User: How can a nanobody grip a helical surface where exposed aromatic rings and small alanines lie among polar and charged side chains? The target is a TolC family protein from Francisella tularensis, possibly just one domain of it.

Target sequence: IYAKDEQTIITDTITAYFELLRAEQALKFQFANEAWNKKLYLTQKYQYNSGMVSYADFKTTAAQYRQAIADRVNAQRNFINAK

Starting nanobody: QVQLVESGGGLVQAGDSLRLSCAASGRTFSSYAMGWFRQALGKEREFVAVISAGGGFTYYTDSVKGRFTISRDNAKNTVYLQMNSLKPEDTAVYYCARSRRRTGNLSIDEDGYAYWGQGTQVTVSS

The two are predicted to dock like this:
């Protein structure tokens, strides 16, 4: 470990930097995706409570919002780990 | 099996517009998100844009925001990429891709996509 040569250290540093940029872009995307799914969920919740959409359709949208939250949390963890 | 066929590529001058089309075979097109990726010579394939199955959500890589518009017509099983104000750095092979999962998840990573077209070349001269 201590014996890593200079070219390997430079390569590892460059690789780590691009992984951080990738994690940052993924997190930015996941915030946008979560925000959109939240809006859709709230709209469908109102429509379901008003009898305008089926329980099955509402359940699908709610699951999509829960998945979007999970994906954003995961992207935050990945970004923190890339630092 | 799903087949994706891109068309509409070509050679244009900087500032010009092009519209790419991607025709999808199969029955369940409207249940899946669709994406566009591109690969310039000597570079890794990169995300360009994604559209949700219903068309209500779109997302773009920063370098194309405001210039490119992704859209879809579920009756025609087709996704489009309208490319305005083209720049030489937009030169690449453009790929259409269909998401891996039906219910979920839009993705900016290649891993989120199960089916890919053959690609269409876009070349923008200065």
């Amino acid at each position: 470990i201590y014996a890593k040569d200079e070219q390997t250290i430079i390569t590892d540093t460059i690789t780590a930097y691009f992984e951080l940029l990738r994690a940052e872009q993924a997190l930015k995307f996941q915030f946008a995706n979560e925000a959109w799914n939240k809006k859709l969920y709230l709209t469908q919740k109102y429509q379901y409570n008003s009898g305008m959409v089926s329980y099955a359709d509402f359940k699908t949208t709610a699951a999509q919002y829960r998945q979007a939250i999970a994906d954003r949390v995961n992207a935050q963890r990945n970004f923190i780990n890339a630092k | 099996q799903v087949q994706l066929v891109e068309s509409g590529g070509g050679l244009v001058q900087a500032g010009d517009s092009l519209r790419l089309s991607c025709a999808a075979s199969g029955r369940t097109f409207s249940s899946y998100a669709m994406g566009w990726f591109r690969q310039a010579l000597g570079k890794e394939r990169e995300f360009v844009a994604v559209i949700s199955a219903g068309g209500g959500f779109t997302y773009y890589t920063d370098s194309v925001k405001g210039r490119f518009t992704i859209s879809r017509d579920n009756a025609k099983n087709t996704v489009y990429l309208q490319m305005n104000s083209l720049k030489p750095e937009d030169t690449a092979v453009y790929y259409c891709a269909r998401s891996r999962r039906r219910t979920g998840n839009l993705s900016i990573d290649e891993d989120g996509y199960a089916y890919w077209g053959q690609g269409t070349q876009v070349t923008v001269s200065s």

Reply: It has to cover the greasy patches while leaving nearby polar groups in reach of water or a partner. Every structure here is computed, and each gain, loss or lack of change is likewise an estimate rather than a measurement. Numbering is sequential along each chain, not an antibody scheme.

At the start, the binder's CDR2 loop sets Ser52 against target Trp36, Phe57 against Ala32, Asn33 and Trp36, and Tyr59 against Phe29 and Ala32. Leu106 and Ile108, in its CDR3 loop, also lean on target Phe29. In the framework, Asp62 forms a salt bridge with target Lys28, whose charge lies close to the like charge of binder Lys65.

User: The first trial puts serine in place of Arg102, in the binder's CDR3. What happens?

Reply: Predicted binding is essentially unchanged. Neither side chain keeps a lasting contact with the target, so the long, charged arginine seems to add little here. The starting design remains the current lead.

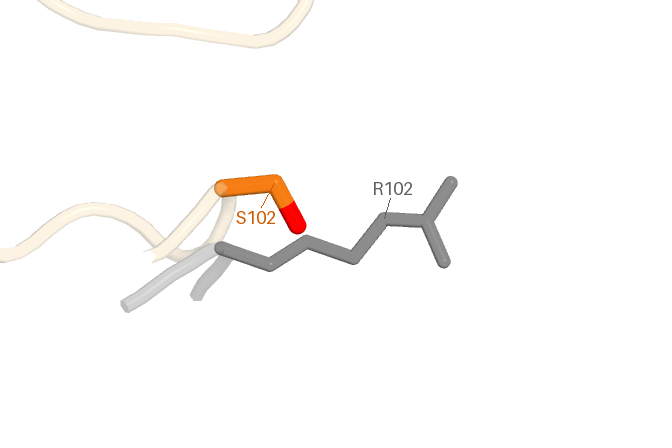
Serine in place of Arg102, with no target residue near enough to draw; close-ups show old side chains in gray, new ones in orange and target residues in blue. Each close-up shows one of several predicted models, with close polar atoms joined by dashes; the text follows the consensus of the predictions, so the two can differ.

User: What about tyrosine in place of Asn105, in the same loop?

Reply: The modelled interface improves, and this becomes the current lead. Tyrosine offers a broad ring and a hydroxyl with longer reach, but neither it nor the asparagine holds a steady contact in these structures, so the contacts leave the gain unexplained.

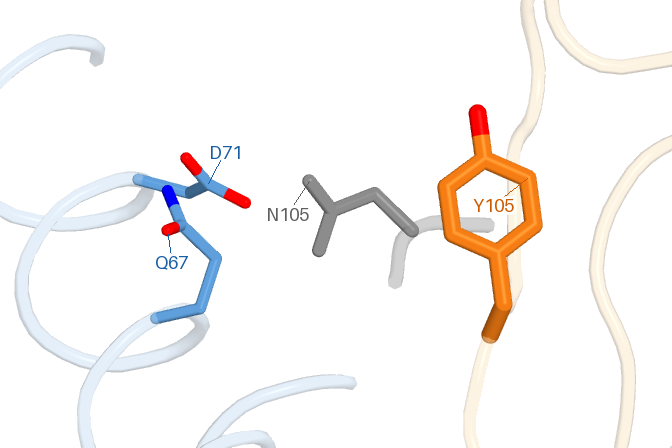
Tyrosine in place of Asn105, with target Gln67 and Asp71.

User: Suppose the binder takes tryptophan in place of Phe57, leucine in place of Tyr59 and threonine in place of Leu106.

Reply: Computed binding goes down sharply, and no reliable arrangement of the complex emerges. In the current lead, Phe57 covers target Ala32 and Trp36, while Leu106 rests on Phe29. Tyr59 lies against Phe29 and Ala32 and hydrogen-bonds to the Phe29 backbone. The mutations reshape much of this hydrophobic patch at once, so none can be singled out.

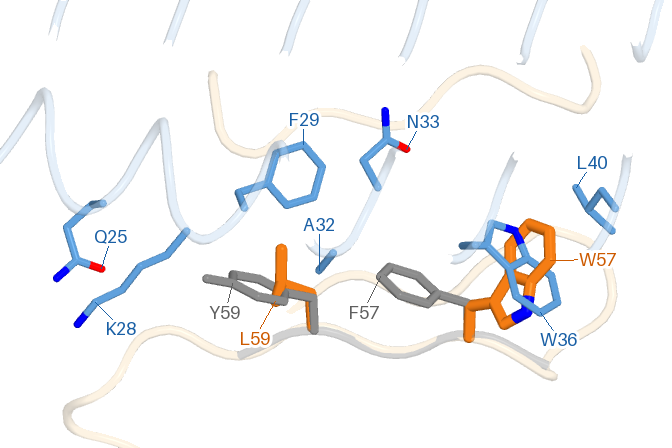
Tryptophan in place of Phe57 and leucine in place of Tyr59, overlaid on the earlier pose near target Phe29, Ala32 and Trp36.

User: And valine in place of Tyr59, by itself?

Reply: That is predicted to weaken binding greatly, leaving the nanobody's position uncertain. Valine is hydrophobic, but it is probably too short to span target Phe29 and Ala32, and its side chain cannot hydrogen-bond.

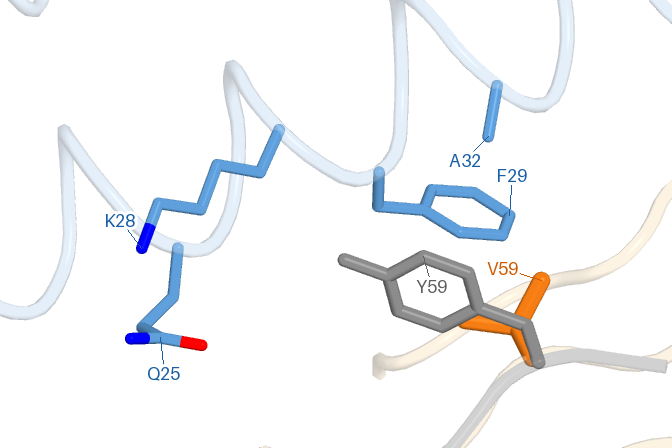
Valine in place of Tyr59, overlaid on the earlier pose near target Phe29 and Ala32.

User: How does leucine in place of Tyr59 fare alone?

Reply: Predicted binding is heavily reduced, again without a dependable pose. Leucine reaches farther than valine, yet still lacks the flat ring and hydroxyl, which suggests that greasiness is not enough beside target Phe29. This mutation alone could account for the earlier triple mutant's loss, though that does not clear the other two.

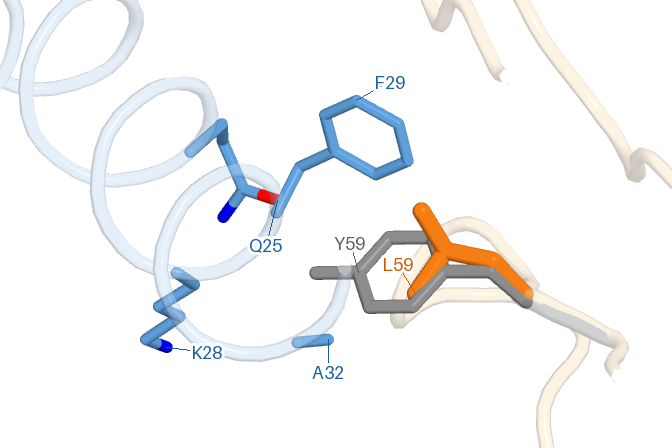
Leucine in place of Tyr59, overlaid on the earlier pose near target Phe29 and Ala32.

User: What follows from lysine in place of Tyr59, with glycine in place of Ile108?

Reply: This variant is far less likely to bind, by the model, and cannot be placed with confidence. Both original residues press on target Phe29. Glycine has no side chain to offer it, and lysine may bring a positive charge near target Lys28. Either could hurt, so the current lead keeps both originals.

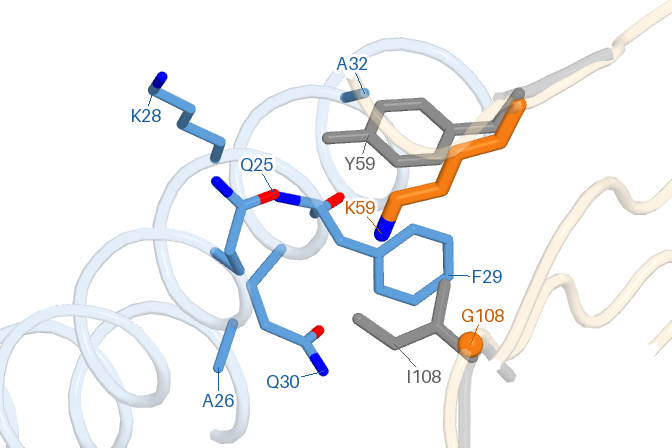
Lysine in place of Tyr59 and glycine in place of Ile108, overlaid on the earlier pose near target Lys28 and Phe29.

User: In CDR3, what about leucine in place of Gly104 and alanine in place of Leu106?

Reply: The modelled interface deteriorates, so the pair is dropped. Gly104 only grazes target Asn37 and Gln64, whereas leucine settles against Gln64. Alanine, however, keeps little of Leu106's contact with target Phe29. Elsewhere, the backbone of binder Gly56 gains a hydrogen bond to Trp36, and binder Phe57 picks up Phe29 and Asn33. Added contacts need not mean a better design: the lost cover on Phe29 may outweigh them, or the loop may miss its flexible glycine.

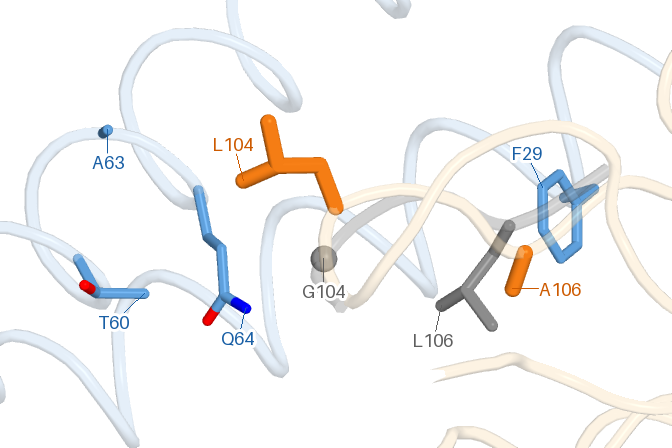
Leucine in place of Gly104 and alanine in place of Leu106, with the old binder overlaid on the new pose near target Phe29 and Gln64.

User: Now take tyrosine in place of Ser52, lysine in place of Ala53 and serine in place of Arg102.

Reply: Computed binding goes up, and all three mutations enter the current lead. Ser52 merely brushes target Trp36, while tyrosine lies against both Trp36 and Leu40, a hydrophobic surface well suited to a large ring. Binder positions 53 and 102 have no stable contacts before or after. Tyr52 is the most plausible contributor, but it is never tested alone.

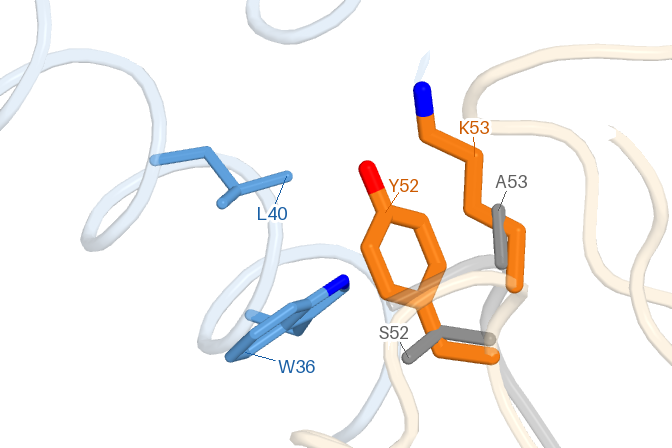
Tyrosine in place of Ser52 and lysine in place of Ala53, with target Trp36 and Leu40.

User: What does serine in place of Tyr105 do?

Reply: Predicted binding is reduced, and Tyr105 stays. Neither residue shows a persistent contact, so the cause is unclear. Still, tyrosine now outperforms both asparagine and serine, suggesting that its size or ring matters more than simply having a polar group.

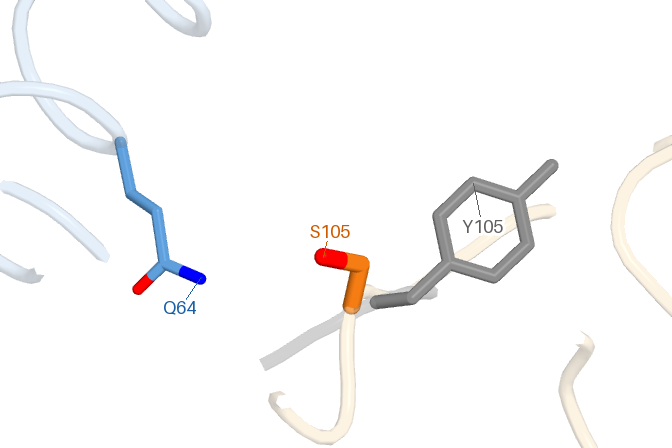
Serine in place of Tyr105, with target Gln64.

User: And tyrosine in place of Phe57?

Reply: Computed binding holds about level, and the current lead keeps phenylalanine. The new ring still meets target Trp36 but loses Ala32. Meanwhile binder Thr103 comes against target Gln64, and binder Tyr105 hydrogen-bonds to Asn33 and rests on Gln67. The extra hydroxyl appears tolerated, with no net benefit.

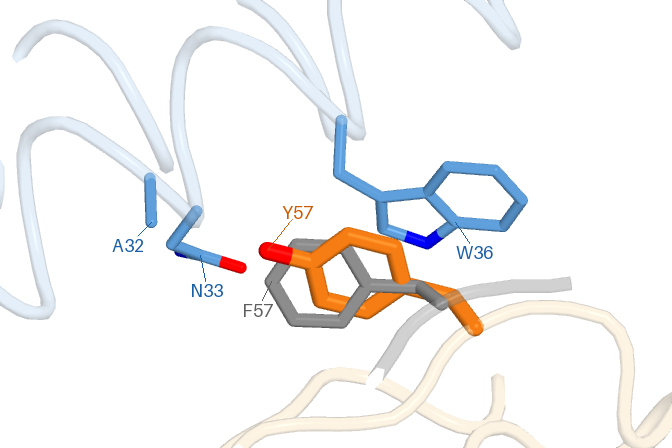
Tyrosine in place of Phe57, with target Ala32, Asn33 and Trp36.

User: How about isoleucine in place of Tyr52, valine in place of Tyr59 and phenylalanine in place of Leu106?

Reply: The modelled interface deteriorates severely, with no trustworthy pose. The mutations remove the ring on target Trp36 and Leu40 and alter the packing around Phe29. Valine at binder position 59 is already very costly alone, so this says little about the other two.

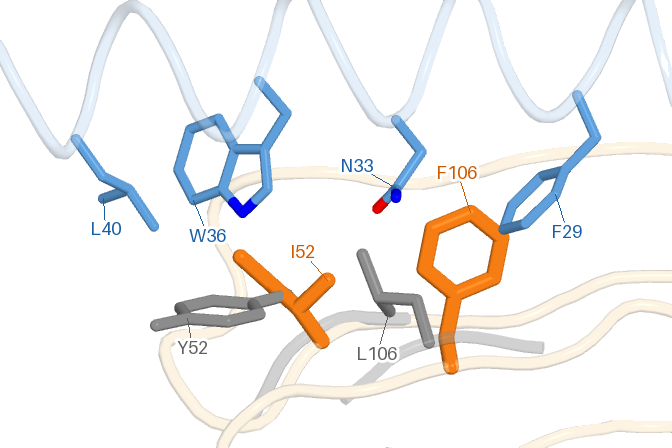
Phenylalanine in place of Leu106 and isoleucine in place of Tyr52, overlaid on the earlier pose near target Phe29, Trp36 and Leu40.

User: What comes of methionine in place of Phe57, with arginine in place of Ser107?

Reply: Together they are predicted to weaken binding drastically, and the docking becomes uncertain. Flexible methionine may cover target Ala32 and Trp36 less well than a rigid ring. Ser107 only skims target Phe29, where a bulky, charged arginine might crowd its neighbors. The two effects cannot be separated.

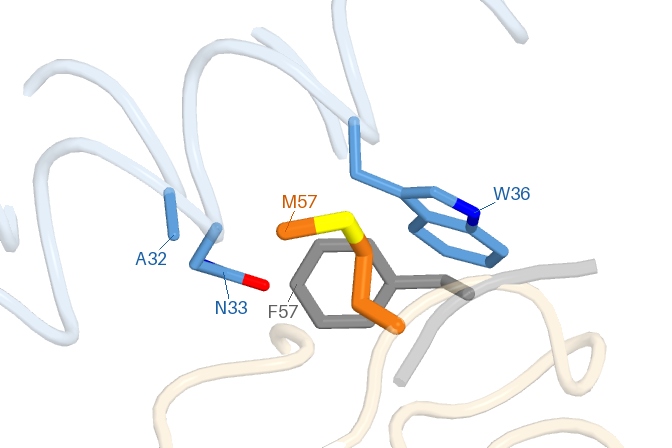
Methionine in place of Phe57, with target Ala32, Asn33 and Trp36.

User: Consider arginine in place of Tyr52, tyrosine in place of Phe57 and tyrosine in place of Leu106.

Reply: By the model, the nanobody is much less likely to bind, and it finds no convincing position. Tyr57 is tolerated alone, so suspicion falls on the others or on the combination. Arginine brings charge to the hydrophobic target pair Trp36 and Leu40, and Tyr106 may be too large for leucine's spot on Phe29.

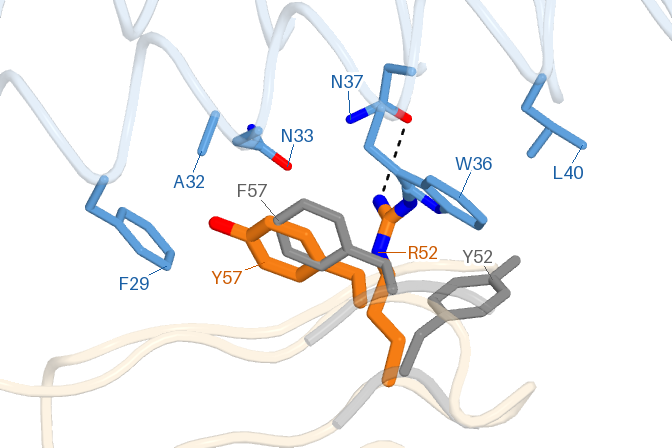
Tyrosine in place of Phe57 and arginine in place of Tyr52, with target Ala32, Trp36 and Leu40.

User: What about valine in place of Phe57, leucine in place of Ser107 and glutamate in place of Ile108?

Reply: Computed binding goes down steeply, and the pose is unresolved. Valine offers less surface to target Ala32 and Trp36, leucine adds bulk at the edge of Phe29, and glutamate puts a charge where isoleucine covers that ring. Any of these may contribute, and none is kept.

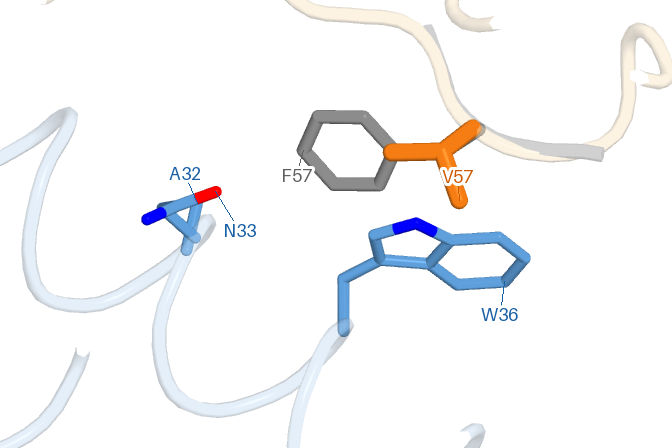
Valine in place of Phe57, overlaid on the earlier pose near target Ala32, Asn33 and Trp36.

User: And proline in place of Tyr59?

Reply: Predicted binding is greatly reduced, with no credible placement. Like valine and leucine, proline cannot reproduce tyrosine's aromatic contact with target Phe29 and Ala32 or its hydrogen bond. It may also distort the binder's backbone.

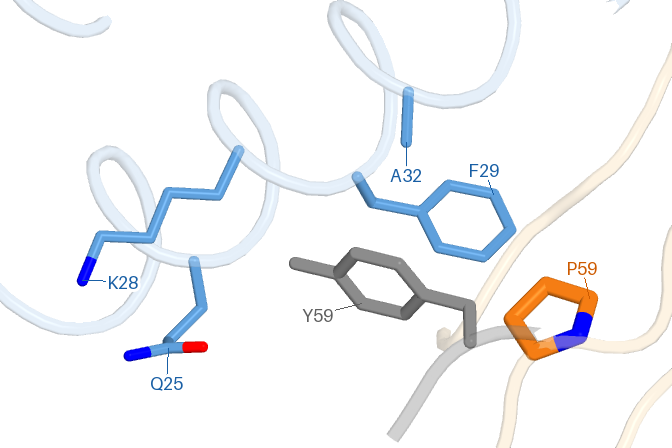
Proline in place of Tyr59, with target Phe29 and Ala32.

User: What happens with glycine in place of Ser99 and serine in place of Arg101?

Reply: The modelled interface improves, and the pair joins the current lead. Neither CDR3 position holds on to the target before or after, but binder Tyr105 now hydrogen-bonds to target Asn33 and lies against Gln64 and Gln67. A more flexible, less charged loop may seat that ring better. This is only an inference, since similar contacts appear with Tyr57 without any gain.

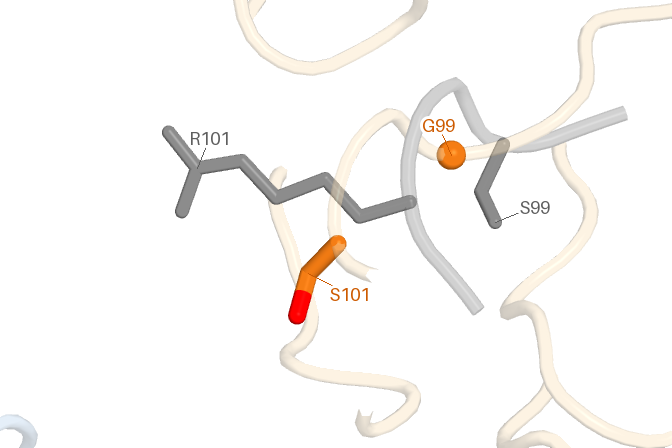
Serine in place of Arg101 and glycine in place of Ser99, with no target residue near enough to draw.

User: Which design is best overall?

Reply: This last one, whose predicted binding is greatly improved over the start and whose modelled interface is confident. It carries Tyr52, Lys53, Gly99, Ser101, Ser102 and Tyr105.

Final nanobody: QVQLVESGGGLVQAGDSLRLSCAASGRTFSSYAMGWFRQALGKEREFVAVIYKGGGFTYYTDSVKGRFTISRDNAKNTVYLQMNSLKPEDTAVYYCARGRSSTGYLSIDEDGYAYWGQGTQVTVSS

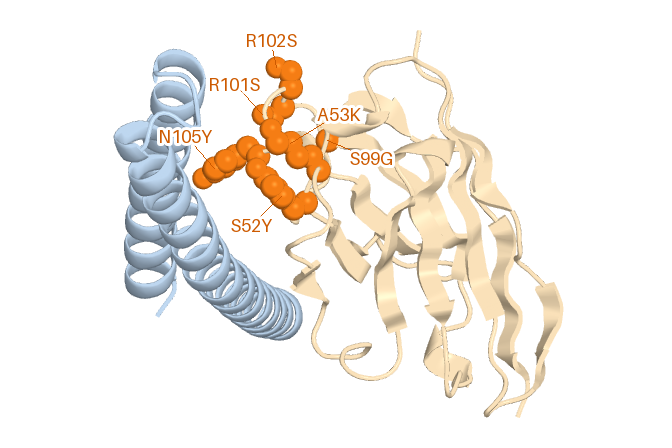
The whole final complex, with the target in pale blue, the binder in pale orange and side chains that differ from the start as orange spheres.

User: So what does this target want from a binder?

Reply: The predictions favor aromatic and hydrophobic cover along target Phe29, Ala32, Trp36 and Leu40. Binder Tyr59, on Phe29 and Ala32, has the clearest support. Position 57 accepts phenylalanine or tyrosine against Trp36, Tyr52 extends the cover to Leu40, and the aliphatic Leu106 and Ile108 flank Phe29.

The polar surroundings suit matching partners. In the final model, binder Tyr105 hydrogen-bonds to target Asn33 and Asp71 and to the backbone of Gln67 and Ala68, while lying along Gln64, Gln67 and Ala68. Binder Thr103 hydrogen-bonds to Gln64. Framework Glu44 and Asp62 form salt bridges with target Arg22 and Lys28 respectively, though no trial tests them.

The predictions argue against aliphatic residues or proline at binder position 59 and small polar residues at 105. More tentatively, because the evidence comes from combined mutations, they disfavor a non-aromatic residue at 57, shrinking 106 or 108, enlarging 107, and putting charge on the hydrophobic patch.